Nanobody substitutions at the active-site face of Thioredoxin 2

The target is Thioredoxin 2 from Pseudomonadota, a member of a family that reduces disulfide bonds in other proteins through a conserved Trp-Cys-Gly-Pro-Cys motif. The site includes the start of that motif, Trp68 to Pro71, with two neighboring stretches: Ala97 to Gly101, and Val108 to Ile111. It offers an exposed aromatic ring at Trp68, a negative charge at Asp98, positive charges at Arg99 and Arg109, and backbone available for hydrogen bonding. Everything below, structures and outcomes alike, was computed by models; nothing was measured in a laboratory.

Target sequence: MDTLRQIVCTGCGVANRIAAGKDTTAARCGQCHTLLVTGAPVDVDDTAFANHLKHTKGPVLVDVWAPWCGPCRTMAPHFAQAARDFAGQAVFLKLDADRNGAPARLGVRGIPALILFNDGNEIARQAGVMTSAAVGAWIRSSLPSATSRTQP

The binder is a nanobody, numbered sequentially along the chain rather than by an antibody scheme. Its three variable loops are CDR1, CDR2 and CDR3.

Starting nanobody: QVQLQESGGGLVQAGGSLRLSCAASGSTIYDAAMGWYRQAPGKEREFVATIGRERFRIYADSVKGRFTISRDNAKNTVYLQMNSLKPEDTAVYYCAVIQGYDFDDLSSVDYWGQGTQVTVSS

Here is the predicted structure of the unmutated complex.
Amino acid sequence: MDTLRQIVCTGCGVANRIAAGKDTTAARCGQCHTLLVTGAPVDVDDTAFANHLKHTKGPVLVDVWAPWCGPCRTMAPHFAQAARDFAGQAVFLKLDADRNGAPARLGVRGIPALILFNDGNEIARQAGVMTSAAVGAWIRSSLPSATSRTQP
Amino acid sequence: QVQLQESGGGLVQAGGSLRLSCAASGSTIYDAAMGWYRQAPGKEREFVATIGRERFRIYADSVKGRFTISRDNAKNTVYLQMNSLKPEDTAVYYCAVIQGYDFDDLSSVDYWGQGTQVTVSS
């Protein structure tokens, strides 16, 4: 998978373009100077979610969850590990379905739900708990122009 | 653990309204997702509506706009307001505690109520 070249700062919400050849994982926001890639899922509300979809060039994966959802708690460490594994290659968001309206607008009928967007467009979704390995395989198989890579 | 007891069912003419209640005992439902399901004679039990703690609401397409799920955590109770009732709504209605996986999948339900009959005459 290619590294991201346009991503939203999780600290201030400003979109940042990362120059060709620059290490995406070392890049800092031009506005607030925080690291653009943290290797961790980002908790977002409806506004931040929409901002990430609008301005991220490349894959964005959202975990739709709620605090009362037992299986969602089981998913959380797998989602976090996948976020580490794909640092700089995909954005990982957590969206609380009990505090936000976007899950209903997306037609989510069960949680946890993983929804994969590419360039702001939904390209795949899966319901239920997935291991980090399953999440990674699912991301690679779902991207329309996936680059061939030697598997570990 | 938790026991669920539905009430408010009965016979109603098409176009009428009913309000179902589901009283929980043995545990608080404050931190749980709750739902209503129904089973018509000879059919599989099906999802009607679910409610989270705050904003989360999902309705089956067949009831959307006519049914409203609500909760009163102080009374440990969930409600289903059913308006514009149709003969097709005739079923036993069950209250449920839900784990939040796939609400159309009955394995998502941790606990079932005993059910209350709703009969809608034409």

In the starting model, CDR2 covers Trp68 and the Asp98 stretch. Phe56 lies against target Trp68, Ala97 and Asp98, while Arg55 pairs with target Asp46 and contacts Asp98, Arg99 and Asn100. In CDR3, Tyr101 forms a backbone pairing with target Ile111 and also touches Ala127 and Gly128, Phe103 rests on Arg109 and Gly110, and Asp104 forms a salt bridge with Arg109. This design was the first running best.

The first candidate carried one CDR2 substitution, Phe56 to Met. It was predicted to bind about as well as the running best, which stayed in place. Met56 kept the contacts with target Trp68, Ala97 and Asp98, and its backbone still hydrogen-bonded to Asp98. A likely reason for the level result is that Met is also large and nonpolar, so it can cover the same surface without an aromatic ring.

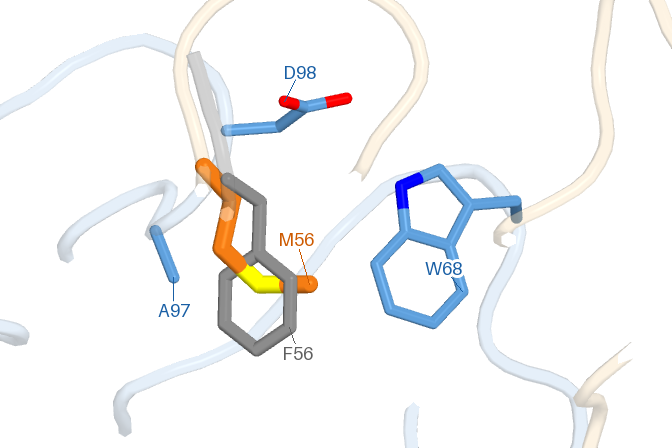
Phe56 to Met in CDR2, with the old side chain in gray, the new one in orange and target residues Trp68, Ala97 and Asp98 in blue. Dashes in these pictures mark polar contacts in a single prediction; the description keeps to bonds found in a majority of the models.

The next candidate combined Gly52 to Tyr and Arg53 to Lys in CDR2 with Gly100 to Ala and Tyr101 to Arg in CDR3. It was predicted to bind far worse and was set aside. Before the change, Arg53 hydrogen-bonded to target Asp98 through its backbone, and Tyr101 paired with Ile111. The model found no reliable placement for the new version, so its contacts cannot be read. Added bulk at the two glycines may have contributed, but four simultaneous changes cannot be separated.

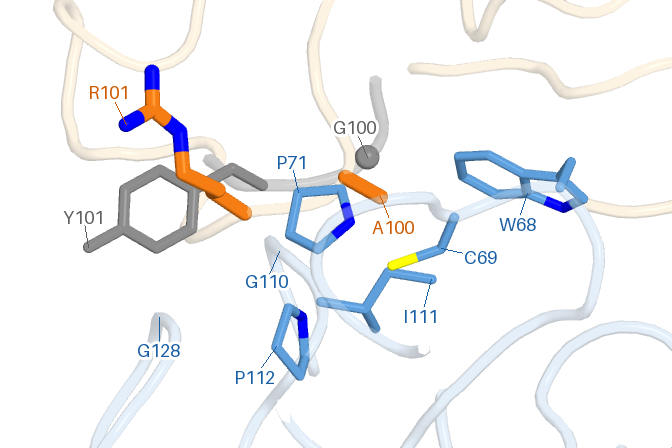
Tyr101 to Arg and Gly100 to Ala in CDR3, near target residues Trp68, Cys69, Pro71, Gly110, Ile111, Pro112 and Gly128.

Next, Tyr101 to Gly was tried alone on the starting design. It was predicted to bind better and became the running best. The large side chain's contacts with target Ala127 and Gly128 disappeared, but the backbone pairing with Ile111 remained, and binder Gln99 gained a backbone pairing with target Gly70. Removing the bulky ring may have let this part of CDR3 settle closer to the target, though the contacts only suggest this.

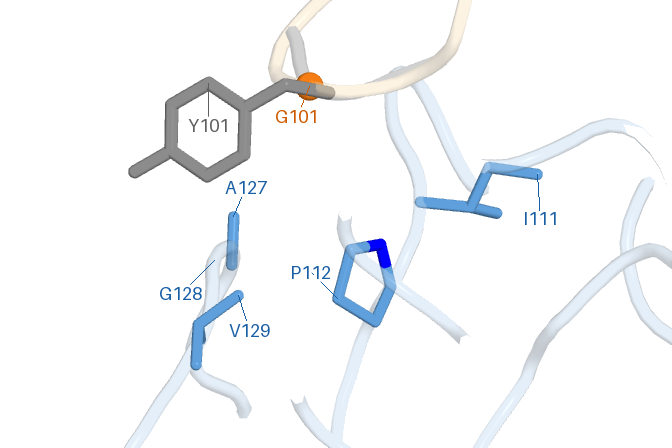
Tyr101 to Gly in CDR3, beside target residues Ile111, Pro112, Ala127, Gly128 and Val129.

The same position was then changed from Gly101 to Arg. This candidate was predicted to bind worse, so Gly101 was kept. Arg101 touched target Pro71 but no longer made the backbone pairing with Ile111. A long, charged side chain probably suits this tight spot poorly, and its new contact with a nonpolar proline looks like weak compensation.

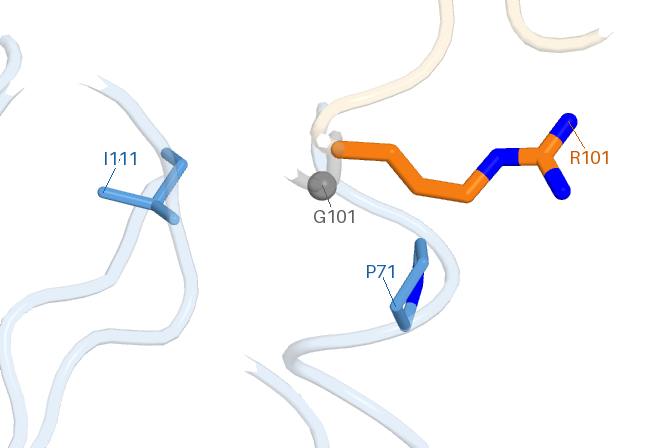
Gly101 to Arg in CDR3, with target residues Pro71 and Ile111.

Phe103 to Ile, also in CDR3, followed. The prediction was essentially level with the running best, which did not change. Ile103 kept the backbone pairing with target Arg109 and still touched that residue, but lost contact with Gly110. Since both side chains are nonpolar, the smaller one may preserve enough of the contact.

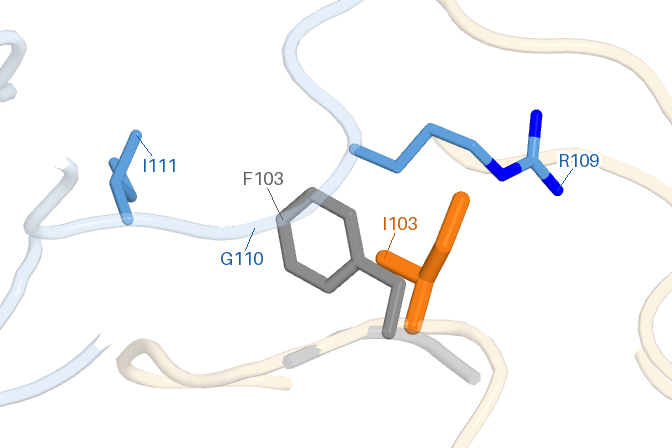
Phe103 to Ile in CDR3, beside target residues Arg109, Gly110 and Ile111.

Another candidate joined Glu54 to Val and Tyr59 to Phe in CDR2 with Ile98 to Trp and Gly101 to Pro in CDR3. It was predicted to bind far worse and was not carried forward. Val54 held its place near target Asp98, but Pro101 lost the backbone pairing with Ile111, and Arg55 lost both its salt bridge with Asp46 and its side-chain hydrogen bond to the backbone of Arg99. Proline's rigid backbone, which has no N-H to donate, may be part of the problem; the other three changes could also matter.

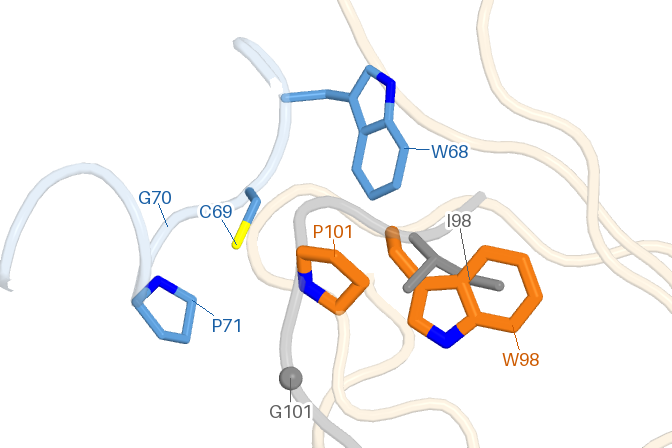
Gly101 to Pro and Ile98 to Trp in CDR3, with the earlier binder laid onto the new pose and target residues Trp68, Cys69, Gly70 and Pro71 drawn.

Four changes came next: Ala32 to Tyr in CDR1, Phe56 to Leu in CDR2, and Asp102 to Pro and Asp104 to Asn in CDR3. Together they were predicted to bind about as well as the running best, which stayed. Leu56 retained every contact Phe56 had made with Trp68, Ala97 and Asp98. Asn104, lacking a negative charge, lost the salt bridge with target Arg109, while binder Asp61 gained one with the same residue. That exchange of charge partners may have softened the loss.

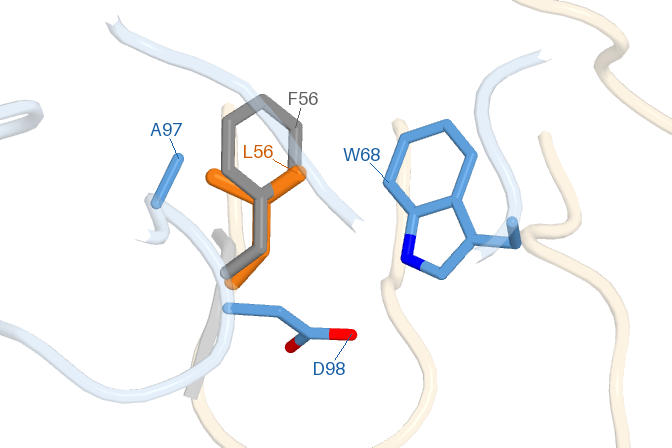
Phe56 to Leu in CDR2, against target residues Trp68, Ala97 and Asp98.

The following candidate carried Asp31 to Phe in CDR1, Gly52 to Asn and Glu54 to His in CDR2, and Asp102 to Leu in CDR3. It was predicted to bind far worse and was dropped. Previously, Glu54 had contacted target Asp98 and hydrogen-bonded to it through its backbone, while the other three sat only at the edge of the interface. No dependable pose emerged, so there are no new contacts to explain the result, and none of the four can be singled out.

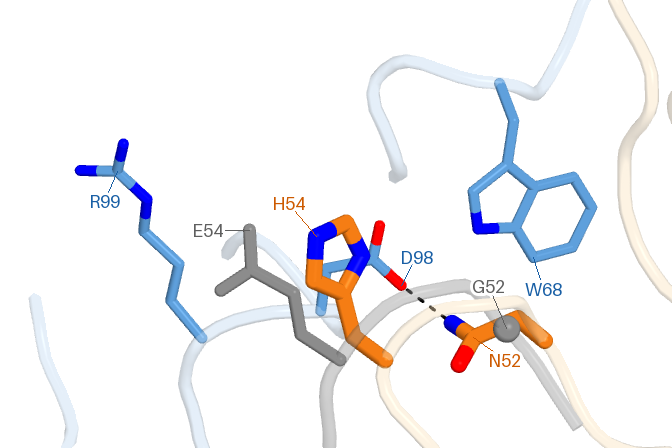
Glu54 to His and Gly52 to Asn in CDR2, near target residues Trp68, Asp98 and Arg99.

Ile58 to Val, a single CDR2 substitution, was tested next. It was predicted to bind better and became the running best, now carrying Gly101 and Val58. In the previous model Ile58 lay against target Ala104; Val58 instead rested on Arg109, and Phe56 gained contact with Ile111. The slightly smaller side chain may fit better, but Ile58 had also touched Arg109 in the starting model, so that contact alone does not explain the gain.

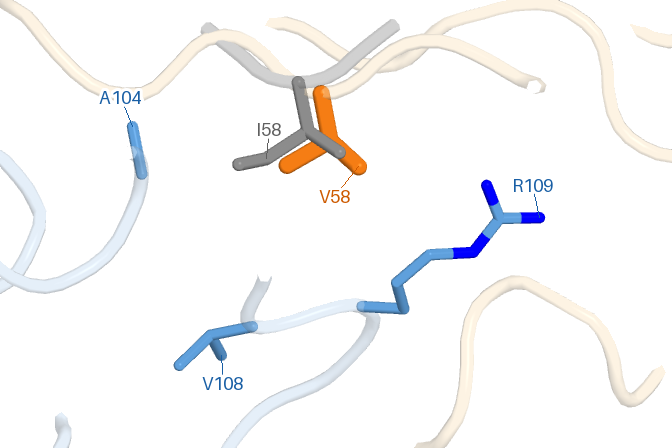
Ile58 to Val in CDR2, with target residues Ala104, Val108 and Arg109.

Arg55 to Ile then replaced a charged CDR2 side chain with a nonpolar one. The candidate was predicted to bind about equally well, leaving the running best unchanged. Ile55 gave up the salt bridge with target Asp46 and the side-chain hydrogen bond to the backbone of Arg99, yet kept the backbone pairing with Asp98 and the contacts with Asp98, Arg99 and Asn100. Those retained contacts may offset the lost polar ones.

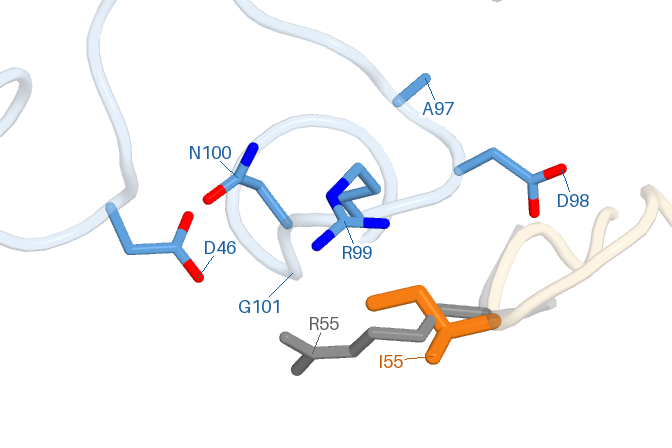
Arg55 to Ile in CDR2, near target residues Asp46, Ala97, Asp98, Arg99, Asn100 and Gly101.

The next set was Phe56 to Trp in CDR2 with Ile98 to Glu, Asp102 to Asn and Phe103 to Tyr in CDR3. It was predicted to bind about the same, and the running best stood. Trp56 spread further, adding contacts with target Val108, Arg109 and Gly110. Tyr103, however, lost the backbone pairing with Arg109 and most of its contact there. The broader reach of Trp56 may have been offset by losses elsewhere, but the set does not separate them.

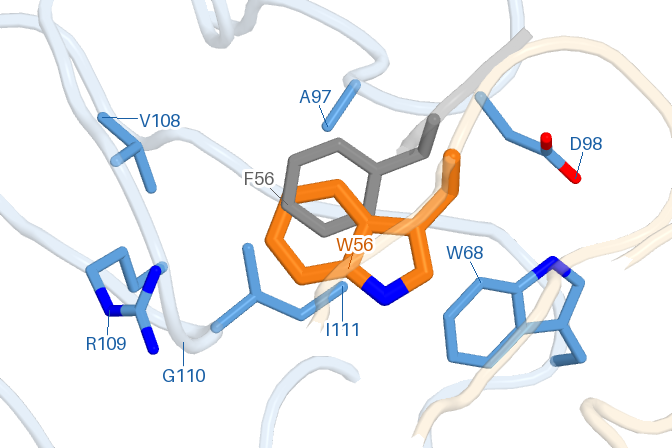
Phe56 to Trp in CDR2, reaching across target residues Trp68, Ala97, Asp98, Val108, Arg109, Gly110 and Ile111.

Arg55 to Phe and Tyr59 to Val in CDR2 were then combined with Gly100 to Leu and Asp104 to His in CDR3. This candidate was predicted to bind far worse and was rejected. Phe55 still covered target Asp98, Arg99 and Asn100 but lost the backbone pairing with Asp98. Val59 lost its hydrogen bond to Arg109, and His104 lost the salt bridge there. Replacing an acid with His removes a favorable charge beside Arg109, one plausible contributor among four.

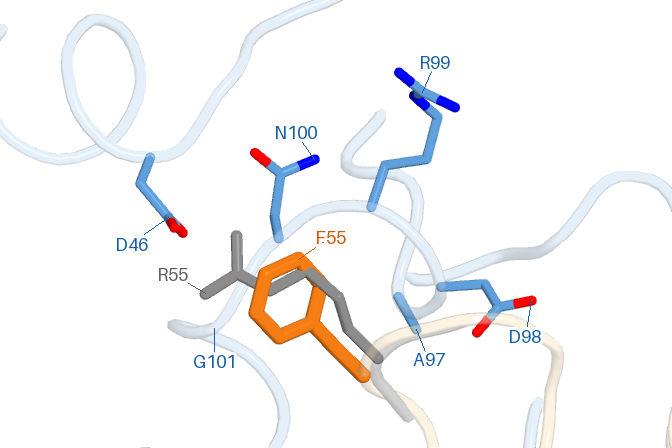
Arg55 to Phe in CDR2, with target residues Asp46, Ala97, Asp98, Arg99, Asn100 and Gly101.

Gly52 to Arg came next, alone. It was predicted to bind far worse, so Gly52 stayed. Gly52 had made only slight contact with target Trp68 and Asp98, and the variant gave no trustworthy pose from which to read replacements. The simplest inference is one of size: a long side chain has little room where glycine had none.

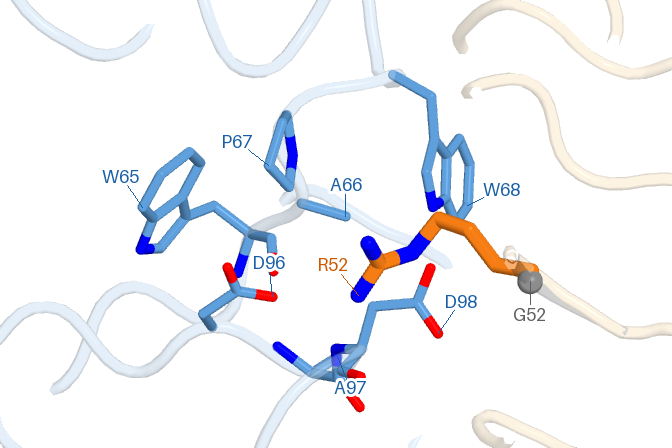
Gly52 to Arg in CDR2, with the variant laid onto the earlier pose and target residues Trp65, Ala66, Pro67, Trp68, Asp96, Ala97 and Asp98 drawn.

Phe56 to Leu was then tested by itself on the running best. The predicted outcome was about the same, and Phe56 was retained. Leu56 lost the contact with target Ile111 but kept those with Trp68, Ala97 and Asp98, along with its backbone hydrogen bond to Asp98. A nonpolar side chain seems sufficient here, even without the ring.

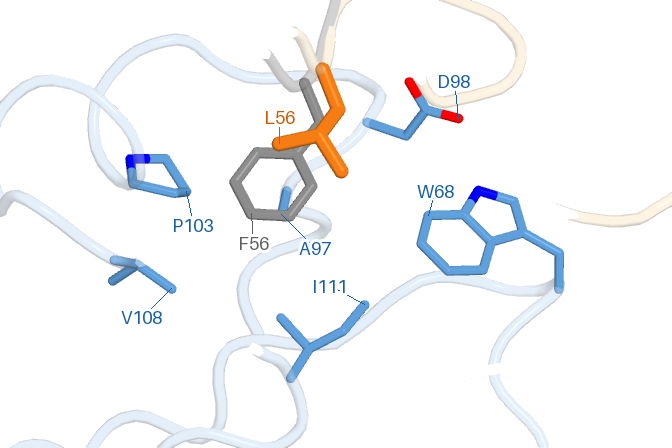
Phe56 to Leu in CDR2, near target residues Trp68, Ala97, Asp98, Pro103, Val108 and Ile111.

Asp104 to Arg reversed a charge in CDR3. The candidate was predicted to bind worse and was not adopted. Asp104 had formed a salt bridge with target Arg109; Arg104 put a second positive charge near it. Repulsion is the likely reason, even though binder Asp61 picked up a salt bridge with Arg109.

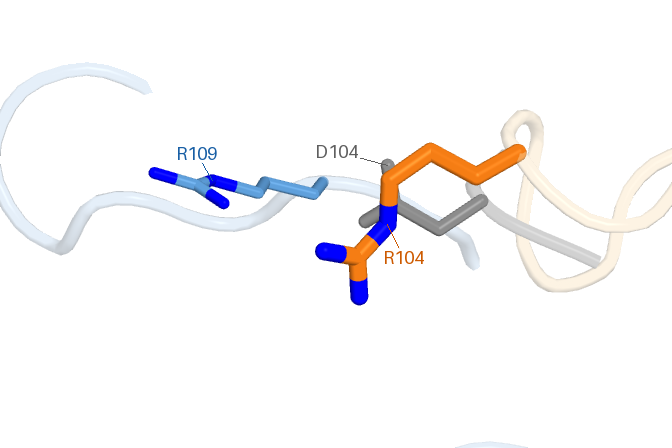
Asp104 to Arg in CDR3, facing target residue Arg109.

The next candidate combined Tyr30 to Glu and Asp31 to Asn in CDR1 with Arg55 to Ile and Phe56 to Leu in CDR2. It was predicted to bind better and became the running best. Ile55 and Leu56 kept their main contacts around target Asp98 and Trp68, and binder Phe103 gained contact with Trp68. Glu30 made no lasting contact, and Asn31 touched Trp68 only lightly. Ile55 and Leu56 had each been level alone, so the gain may come from the combination or from CDR1; the contacts do not settle it.

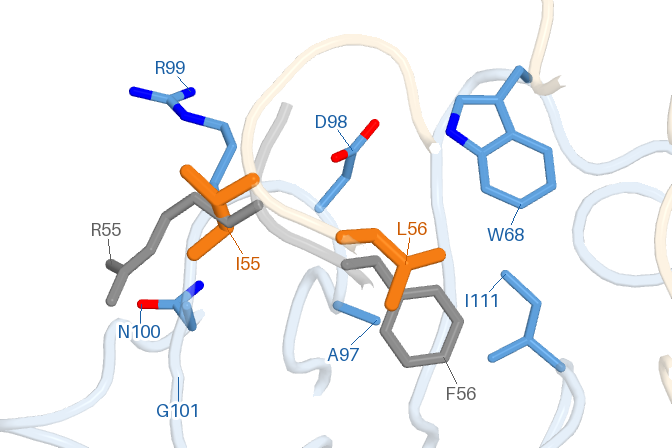
Arg55 to Ile and Phe56 to Leu in CDR2, with target residues Trp68, Ala97, Asp98, Arg99, Asn100, Gly101 and Ile111.

That candidate is the overall best, predicted to bind far better than the starting design. It differs from the start by Glu30, Asn31, Ile55, Leu56, Val58 and Gly101.

Final nanobody: QVQLQESGGGLVQAGGSLRLSCAASGSTIENAAMGWYRQAPGKEREFVATIGREILRVYADSVKGRFTISRDNAKNTVYLQMNSLKPEDTAVYYCAVIQGGDFDDLSSVDYWGQGTQVTVSS

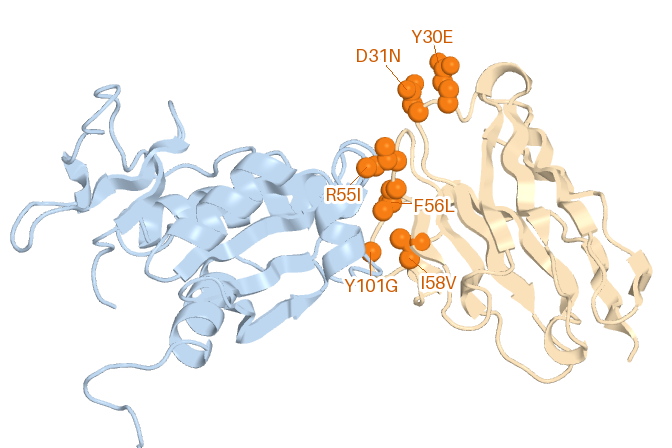
The whole final complex, with the target in pale blue, the binder in pale orange and the side chains that differ from the start shown as orange spheres.

For this target, the predictions favor a CDR2 that lies along Trp68 and the Asp98 stretch, held partly by backbone hydrogen bonds from positions 53 to 56. Position 56 needs a sizeable nonpolar side chain: Phe, Met and Leu performed alike, and Trp was level within a larger set. Position 55 accepts Arg or Ile, while Phe appeared only in a poor combination. At 58, Val is favored over Ile. Position 52 should stay Gly; Arg alone was far worse, and the sets containing Tyr or Asn fared no better.

In CDR3, Gly is favored at 101, where the backbone pairing with Ile111 matters more than side-chain reach; Arg was worse, and Pro failed in company. Position 103 should be nonpolar, though Ile matched Phe and Tyr was tolerated in a set. Asp at 104 suits Arg109, and a positive charge there should be avoided; Asn was tolerated alongside other changes, so the salt bridge may not be essential. Evidence at positions 53, 54, 59 and 100 comes only from poor combinations, so keeping Arg, Glu, Tyr and Gly there is cautious advice rather than an isolated finding. The CDR1 changes remain equally unresolved.